Q: The target is a DUF192 domain-containing protein from a Thermococci archaeon.

Target sequence: MGEMVGSSEMGQGPLNPILFSLSRNCPICEVRIASSFLEKLIGLMFKKDFKGCLLIRFNRRGRRANSVHTFFMRFPIDLFFLLDMNVVEIRRGIRPWRVVSPSEPCDSVIESRCDSLDLKVGERLAVLYP

Starting minibinder: EEEFKTPEDVIDFILRKLKSHGFIKSKSSLTKKSRRKYTAVRKALEKFVEAAKNGDEDKAYAILNAISKNKFEFDLQ

Here is the predicted structure of the unmutated complex.
């Protein structure tokens, strides 16, 4: 599936990092990385629209401790839980006002608009920094 | 997947995250200082939920930002 990511804005300037599939050897989308506690807590809260994806890194590997929320979200999202940047669990169509606890041990999660990312369990990912 | 039904559920989730990240001490031996810190944070979270429910996103964000900038977490008084 040698598809071009529909919003390849990274032409010349250093903008956002790119989520890249090592399994498919292709870029997936722009990725925003939640670094501070506040960024991780807010996630996609209040966003009216969102393109690309958000990567939230957890402090440690775990399950329930690494739960995520959809409080005050304006749209449903897909969740891709990762361990060492490998997709280990996918939860699609999570409506606002939910808390999701992963069933698999994970150390990070990708949040995106529903059906915007075509990732599979077992896919190996990387972040390409500008 | 759990559906949350009340503002208290939101506050409790956020408090749990704050505790797990070291912003709040959750020891059984609560001191006066830690009780005041916990109360101040809970009060701020109540204001956050109110702002968010009213659609005042800038205020809601500002409240969370103020909580996160205090590394002892509740010298908000």
């Amino acid at each position: 599936m040698g598809e071009m990511v529909g919003s390849s804005e990274m032409g010349q300037g250093p903008l956002n990092p790119i989520l890249f599939s090592l399994s498919r050897n292709c870029p997936i989308c722009e990725v925003r990385i939640a670094s501070s506690f506040l960024e991780k807590l807010i996630g996609l809260m209040f966003k009216k629209d969102f393109k690309g994806c958000l990567l939230i890194r957890f402090n440690r590997r775990g399950r329930r401790a690494n739960s995520v929320h959809t409080f005050f979200m304006r749209f449903p999202i897909d969740l891709f839980f990762l361990l060492d940047m490998n997709v280990v669990e996918i939860r699609r169509g999570i409506r606002p006002w939910r808390v999701v606890s992963p069933s698999e041990p994970c150390d990070s999660v990708i949040e995106s608009r529903c059906d915007s990312l075509d990732l599979k369990v077992g896919e190996r990912l990387a972040v390409l920094y500008p | 997947e759990e559906e949350f039904k009340t503002p208290e559920d939101v506050i409790d989730f956020i408090l749990r995250k704050l505790k797990s990240h070291g912003f709040i001490k959750s020891k059984s031996s609560l001191t006066k200082k830690s009780r005041r810190k916990y109360t101040a944070v809970r009060k701020a979270l109540e204001k956050f939920v109110e702002a968010a429910k009213n659609g005042d996103e800038d205020k809601a964000y500002a409240i969370l930002n103020a909580i996160s900038k205090n590394k002892f977490e509740f010298d908000l008084q």

A: All structures and binding effects here are computed rather than measured, so they may be mistaken.

Q: Binder residues E57 and A60, in helix 3, both touch target F46, and E57 forms a salt bridge with target R74. What does E57F+A60M do?

A: It is predicted to diminish binding, so the starting design remains the baseline. The mutant has no reliable modelled placement, leaving its contacts unknown. Larger side chains might crowd target F46.

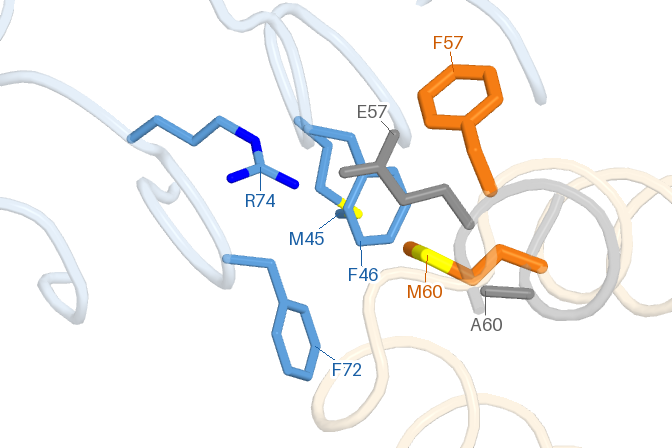
E57F+A60M overlaid on the baseline pose near target M45, F46, F72 and R74, with old side chains gray, new ones orange and target residues blue. Here and below, any dashes link polar atoms that lie close in one sampled model; the discussion ignores those that don't recur across predictions.

Q: And R16E+A60Q? Binder R16, in helix 1, has no consistent target contact, while A60 meets target F46.

A: Predicted binding is greatly reduced, again without a dependable pose. Both mutants enlarge A60, hinting at limited room there, though neither isolates that mutation.

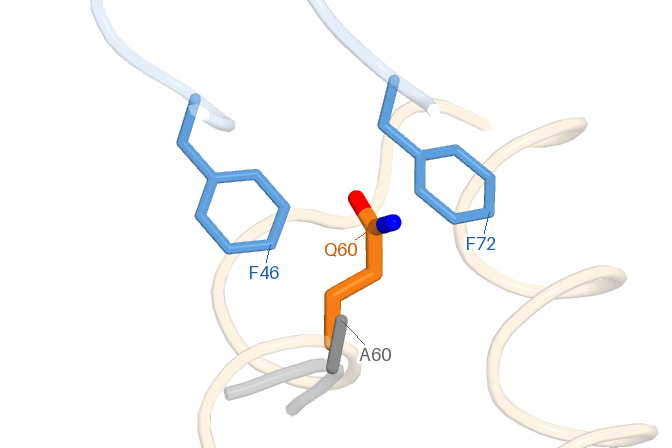
A60Q beside target F46 and F72.

Q: In the binder's opening loop, E3 forms a salt bridge with target R98. F4 touches target F71 and V99 and makes a backbone hydrogen bond with W97. How does E3Y+F4V fare?

A: This mutant is a better predicted binder and becomes the baseline. Y3 only grazes target W97 and R98, and V4 has no stable contact, so the contacts don't explain the gain.

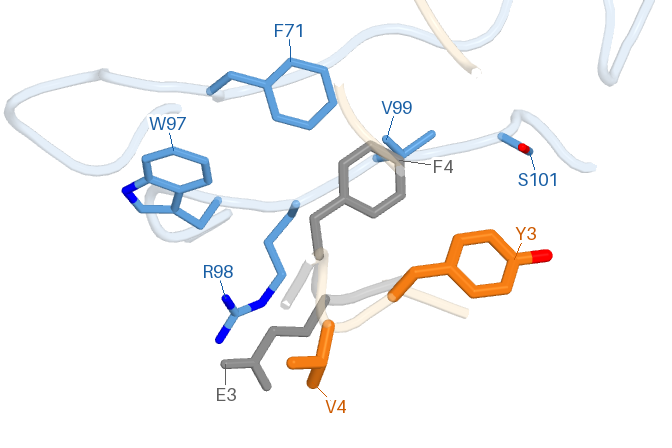
E3Y+F4V with target F71, W97, R98 and V99.

Q: Binder E2 now brushes target R98 and V99, while A52, in helix 2, rests against target F46 and F72. What about E2V+A52G?

A: The calculation favors it, and both mutations are kept. V2 makes a backbone-to-backbone hydrogen bond with target V99, while G52 scarcely reaches F46 and F72. Valine's preference for an extended backbone may help align the loop.

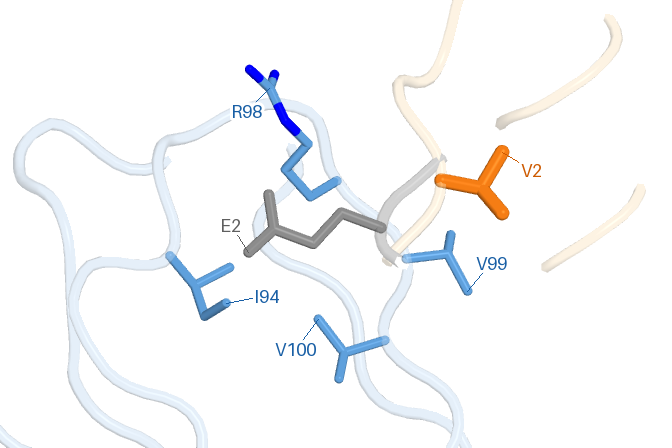
E2V near target I94, R98, V99 and V100.

Q: Binder V10, in helix 1, contacts target F71 and W97, and K53, in helix 2, skims target F72. What happens with V10P+K53M?

A: It is predicted to be strongly deleterious. P10 retains valine's partners and both new residues touch target F72, but the binder shifts, losing its salt bridge to target R98 and backbone bond to V99. Proline lacks a backbone hydrogen-bond donor and may distort helix 1.

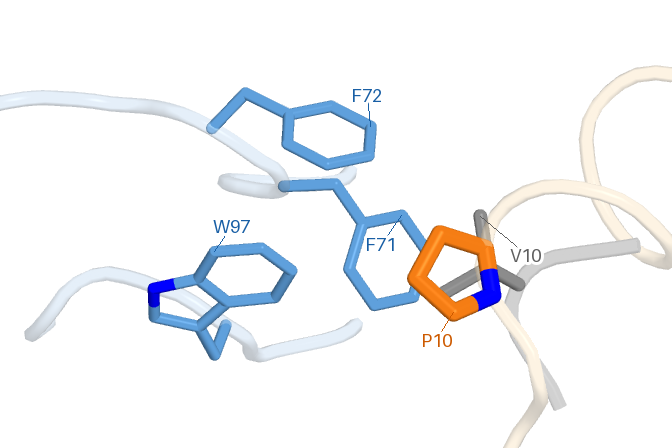
V10P among target F71, F72 and W97.

Q: What of K17Y+F23Y? Binder K17, in helix 1, and loop residue F23 both touch target F37, and K17 hydrogen-bonds to the backbone of target A65 and S67.

A: The result is a poorer predicted binder. Both tyrosines contact target F37, and Y17 also bonds to its backbone and reaches L41. That probably fails to replace lysine's bonds to target A65 and S67, whose backbone carbonyls suit an amino group.

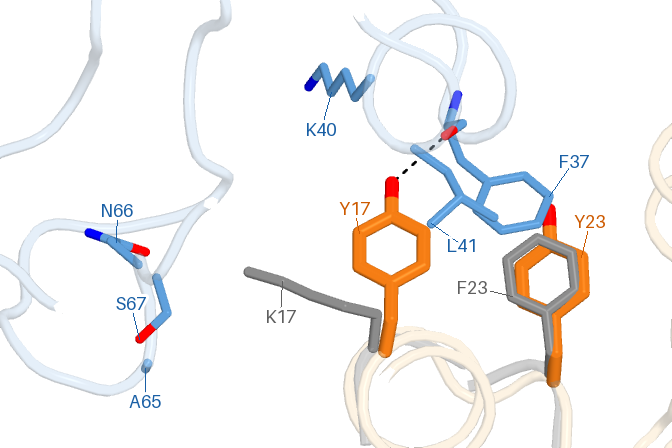
K17Y+F23Y with target F37, L41, A65 and S67.

Q: Suppose that same lysine changes along with binder E57, the partner of target F46 and R74, in K17A+E57L?

A: The calculation strongly disfavors it. A17 still touches target F37 and L57 touches F46, but the lysine's hydrogen bonds and the salt bridge disappear. Losing lysine's bonds is a plausible cause, although this pair cannot separate the two losses.

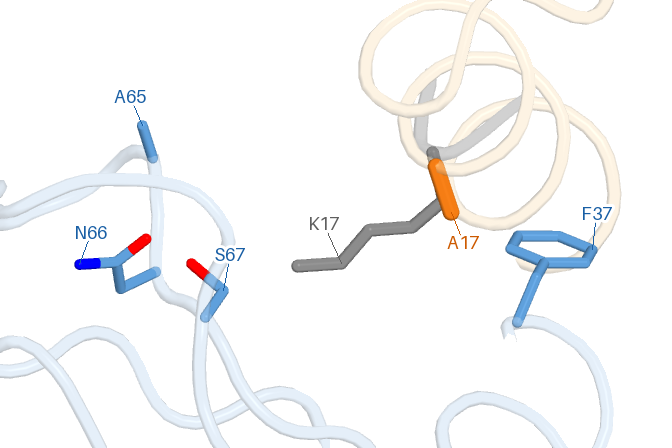
K17A facing target F37, A65, N66 and S67.

Q: At the binder's tip, E1 forms a salt bridge with target R98, and in helix 3, Y61 lies against target I42. How does E1D+Y61L compare?

A: Predicted binding is improved, making this the baseline. D1 trades the salt bridge for contact with target V100, and L61 touches both I42 and F46. Binder V4 and S68 also gain contacts with target V99 and L38, respectively. Leucine may fit this hydrophobic patch better than tyrosine, though either mutation could be responsible.

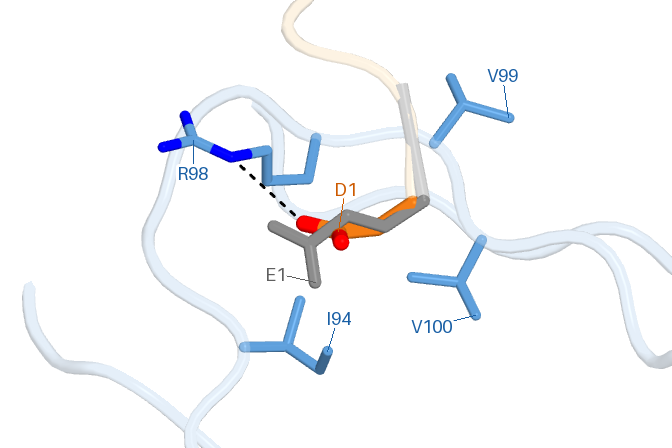
E1D beside target I94, R98, V99 and V100.

Q: In helix 1, binder F13 sits against target S67, V68, H69, F71 and V99, and L18 meets target F37. What does F13T+L18K give?

A: A much poorer predicted binder. T13 reaches only target F71. K18 still meets target F37, but binder K17 loses that contact. Threonine probably leaves the site underfilled, and lysine may bring charge into a greasy spot.

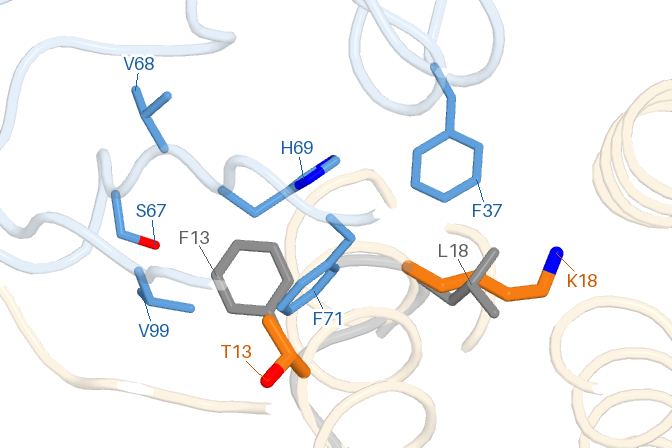
F13T+L18K with target F37, S67, V68, H69, F71 and V99.

Q: And D1E+H21N? Binder D1 touches target V100, while H21, in helix 1, touches target F37 and hydrogen-bonds to N59.

A: It is predicted to be roughly neutral, so the baseline stays. E1 regains the salt bridge with target R98, and N21 preserves both histidine interactions. An amide apparently can stand in for the ring, and the salt bridge seems to add little.

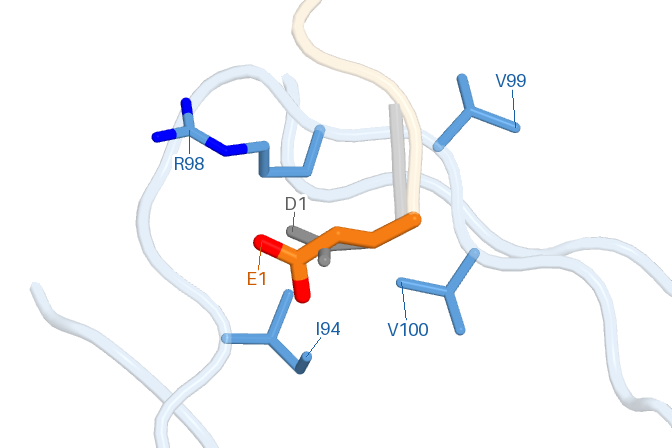
D1E near target I94, R98, V99 and V100.

Q: F13M+K17R replaces the binder's ring beside target H69 and F71, and its lysine bonded to target A65 and S67. What is the effect?

A: It is predicted to diminish binding sharply. M13 keeps target H69, F71 and V99 but loses S67 and V68. R17 bonds to target S67 but no longer to A65, and binder V4 loses target V99. This region may need both a ring's shape and lysine's particular reach.

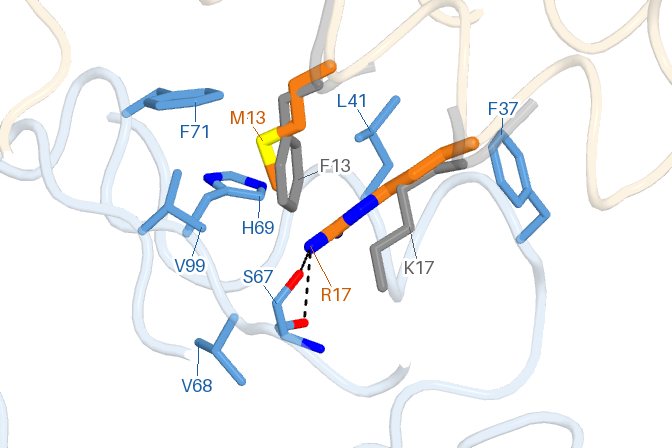
F13M+K17R with target F37, S67, V68, H69, F71 and V99.

Q: What about V10I+F13Y+E57V? Binder V10 touches target F71 and W97, F13 spans target S67, V68, H69, F71 and V99, and E57 engages target F46 and R74.

A: The trio is predicted to boost binding and is carried forward. I10 keeps valine's partners. Y13 retains target H69, F71 and V99 and hydrogen-bonds to the backbone and side chain of S67, which also gains a bond from binder K17. V57 touches target F46 without the salt bridge, so that bridge appears dispensable. Adding a hydroxyl while keeping the ring may explain the gain, but no mutation is isolated.

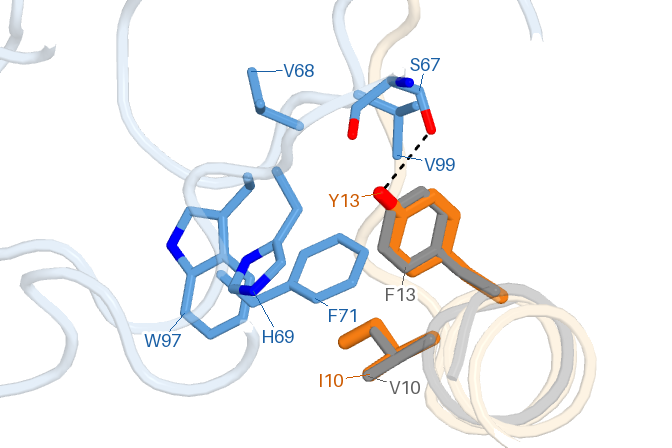
V10I+F13Y among target S67, V68, H69, F71, W97 and V99.

Q: Binder D12, in helix 1, and K32, in helix 2, lack lasting target contacts, whereas H21 engages target F37 and N59. How does D12E+H21S+K32P do?

A: Predicted binding is essentially unchanged, and the mutations are not kept. E12 and P32 stay off the interface. S21 touches target F37 without bonding to N59, while binder K17 and F23 lose contact with target F37. The missing hydrogen bond seems to matter little.

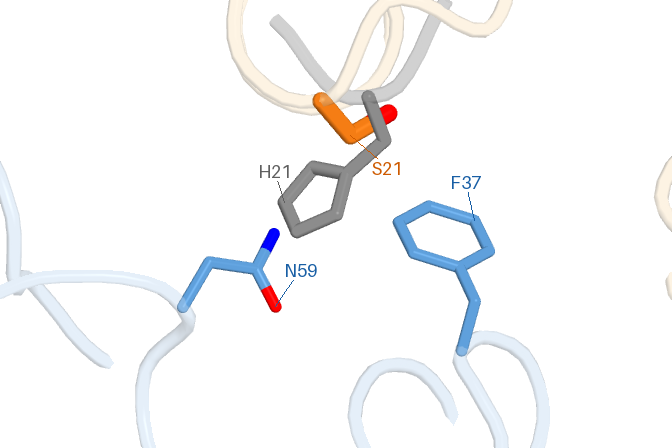
H21S beside target F37 and N59.

Q: And S20Q+H21N, pairing that histidine with its helix neighbor S20, which has no regular target partner?

A: This is a comparable predicted binder, so the baseline holds. Q20 just brushes target A65, N21 maintains the interactions with F37 and N59, and binder K5 loses target W97. This edge of the interface appears tolerant.

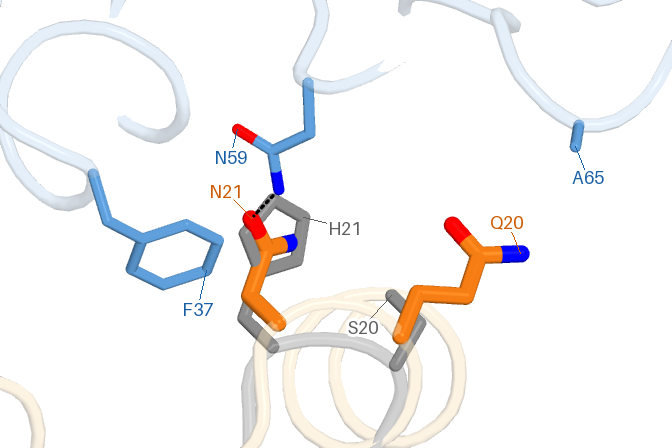
S20Q+H21N with target F37, N59 and A65.

Q: Binder T31, in a loop, makes no persistent contact, and S68, in helix 3, touches target L38. What follows from T31N+S68A?

A: The pair is predicted to be about neutral and is left out. N31 remains unengaged and A68 still meets target L38, suggesting that either small side chain serves.

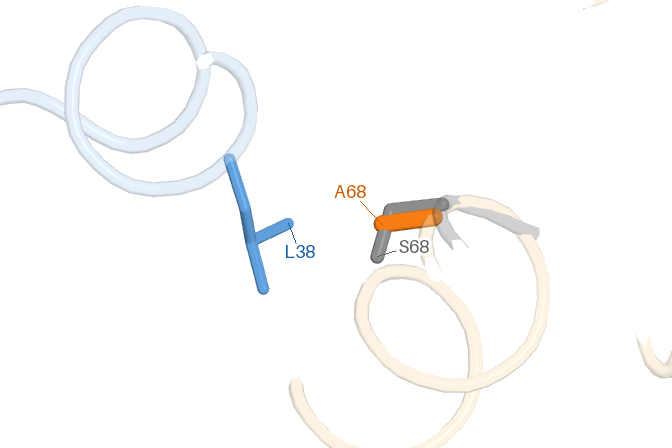
S68A next to target L38.

Q: Binder I14, in helix 1, contacts target L41, and F48, in helix 2, contacts target M45 and F72. What does I14K+F48Y do?

A: Predicted binding is heavily reduced. K14 leaves target L41 to hydrogen-bond with H69, while Y48 keeps phenylalanine's partners. Despite some new contacts elsewhere, binder K17 and H21 lose target F37, and binder L64 loses target L41. Burying a charge or a hydroxyl here probably costs more than the new bond returns.

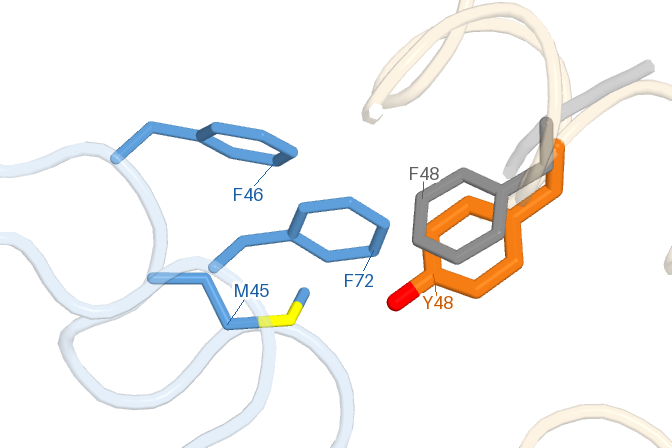
F48Y against target M45, F46 and F72.

Q: Which design is best overall?

A: The baseline carrying E1D+E2V+E3Y+F4V+V10I+F13Y+A52G+E57V+Y61L. It is a far better predicted binder than the start, with a confidently modelled interface.

Its sequence: DVYVKTPEDIIDYILRKLKSHGFIKSKSSLTKKSRRKYTAVRKALEKFVEAGKNGDVDKALAILNAISKNKFEFDLQ

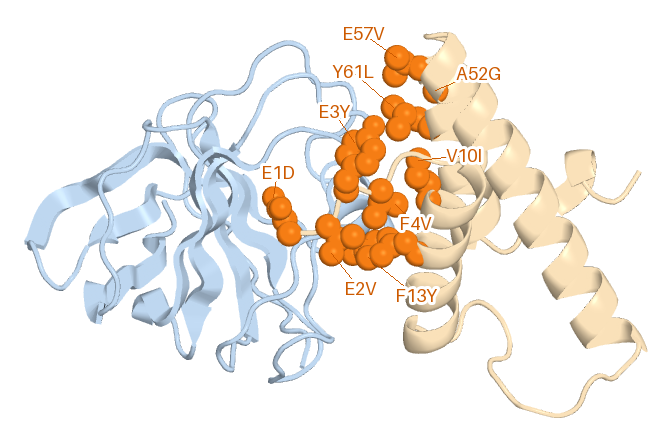
The final complex, with the target pale blue, the binder pale orange and side chains that differ from the start as orange spheres.

Q: What does this target want from a binder?

A: The predictions favor broad hydrophobic coverage with well-placed hydrogen bonds, though grouped mutations make each position's role an inference. Binder position 13 suits an aromatic ring against target H69, F71 and V99, particularly tyrosine bonding to S67. Position 17 suits lysine, reaching the backbone of target A65 and S67.

Around these, the predictions favor nonpolar binder residues: I10 at target F71 and W97, I14 at L41, L18 at F37, F48 at M45 and F72, and V57, a small A60 and L61 around F46. In the final model, binder V2 and V4 also pair their backbones with target V99 and W97.

Binder positions 21 and 68 tolerate some variation, and salt bridges to target R74 and R98 appear optional. The calculation disfavors mutants that replace binder K17, remove the ring at 13, enlarge A60, put proline at 10, or bring lysine into positions 14 or 18.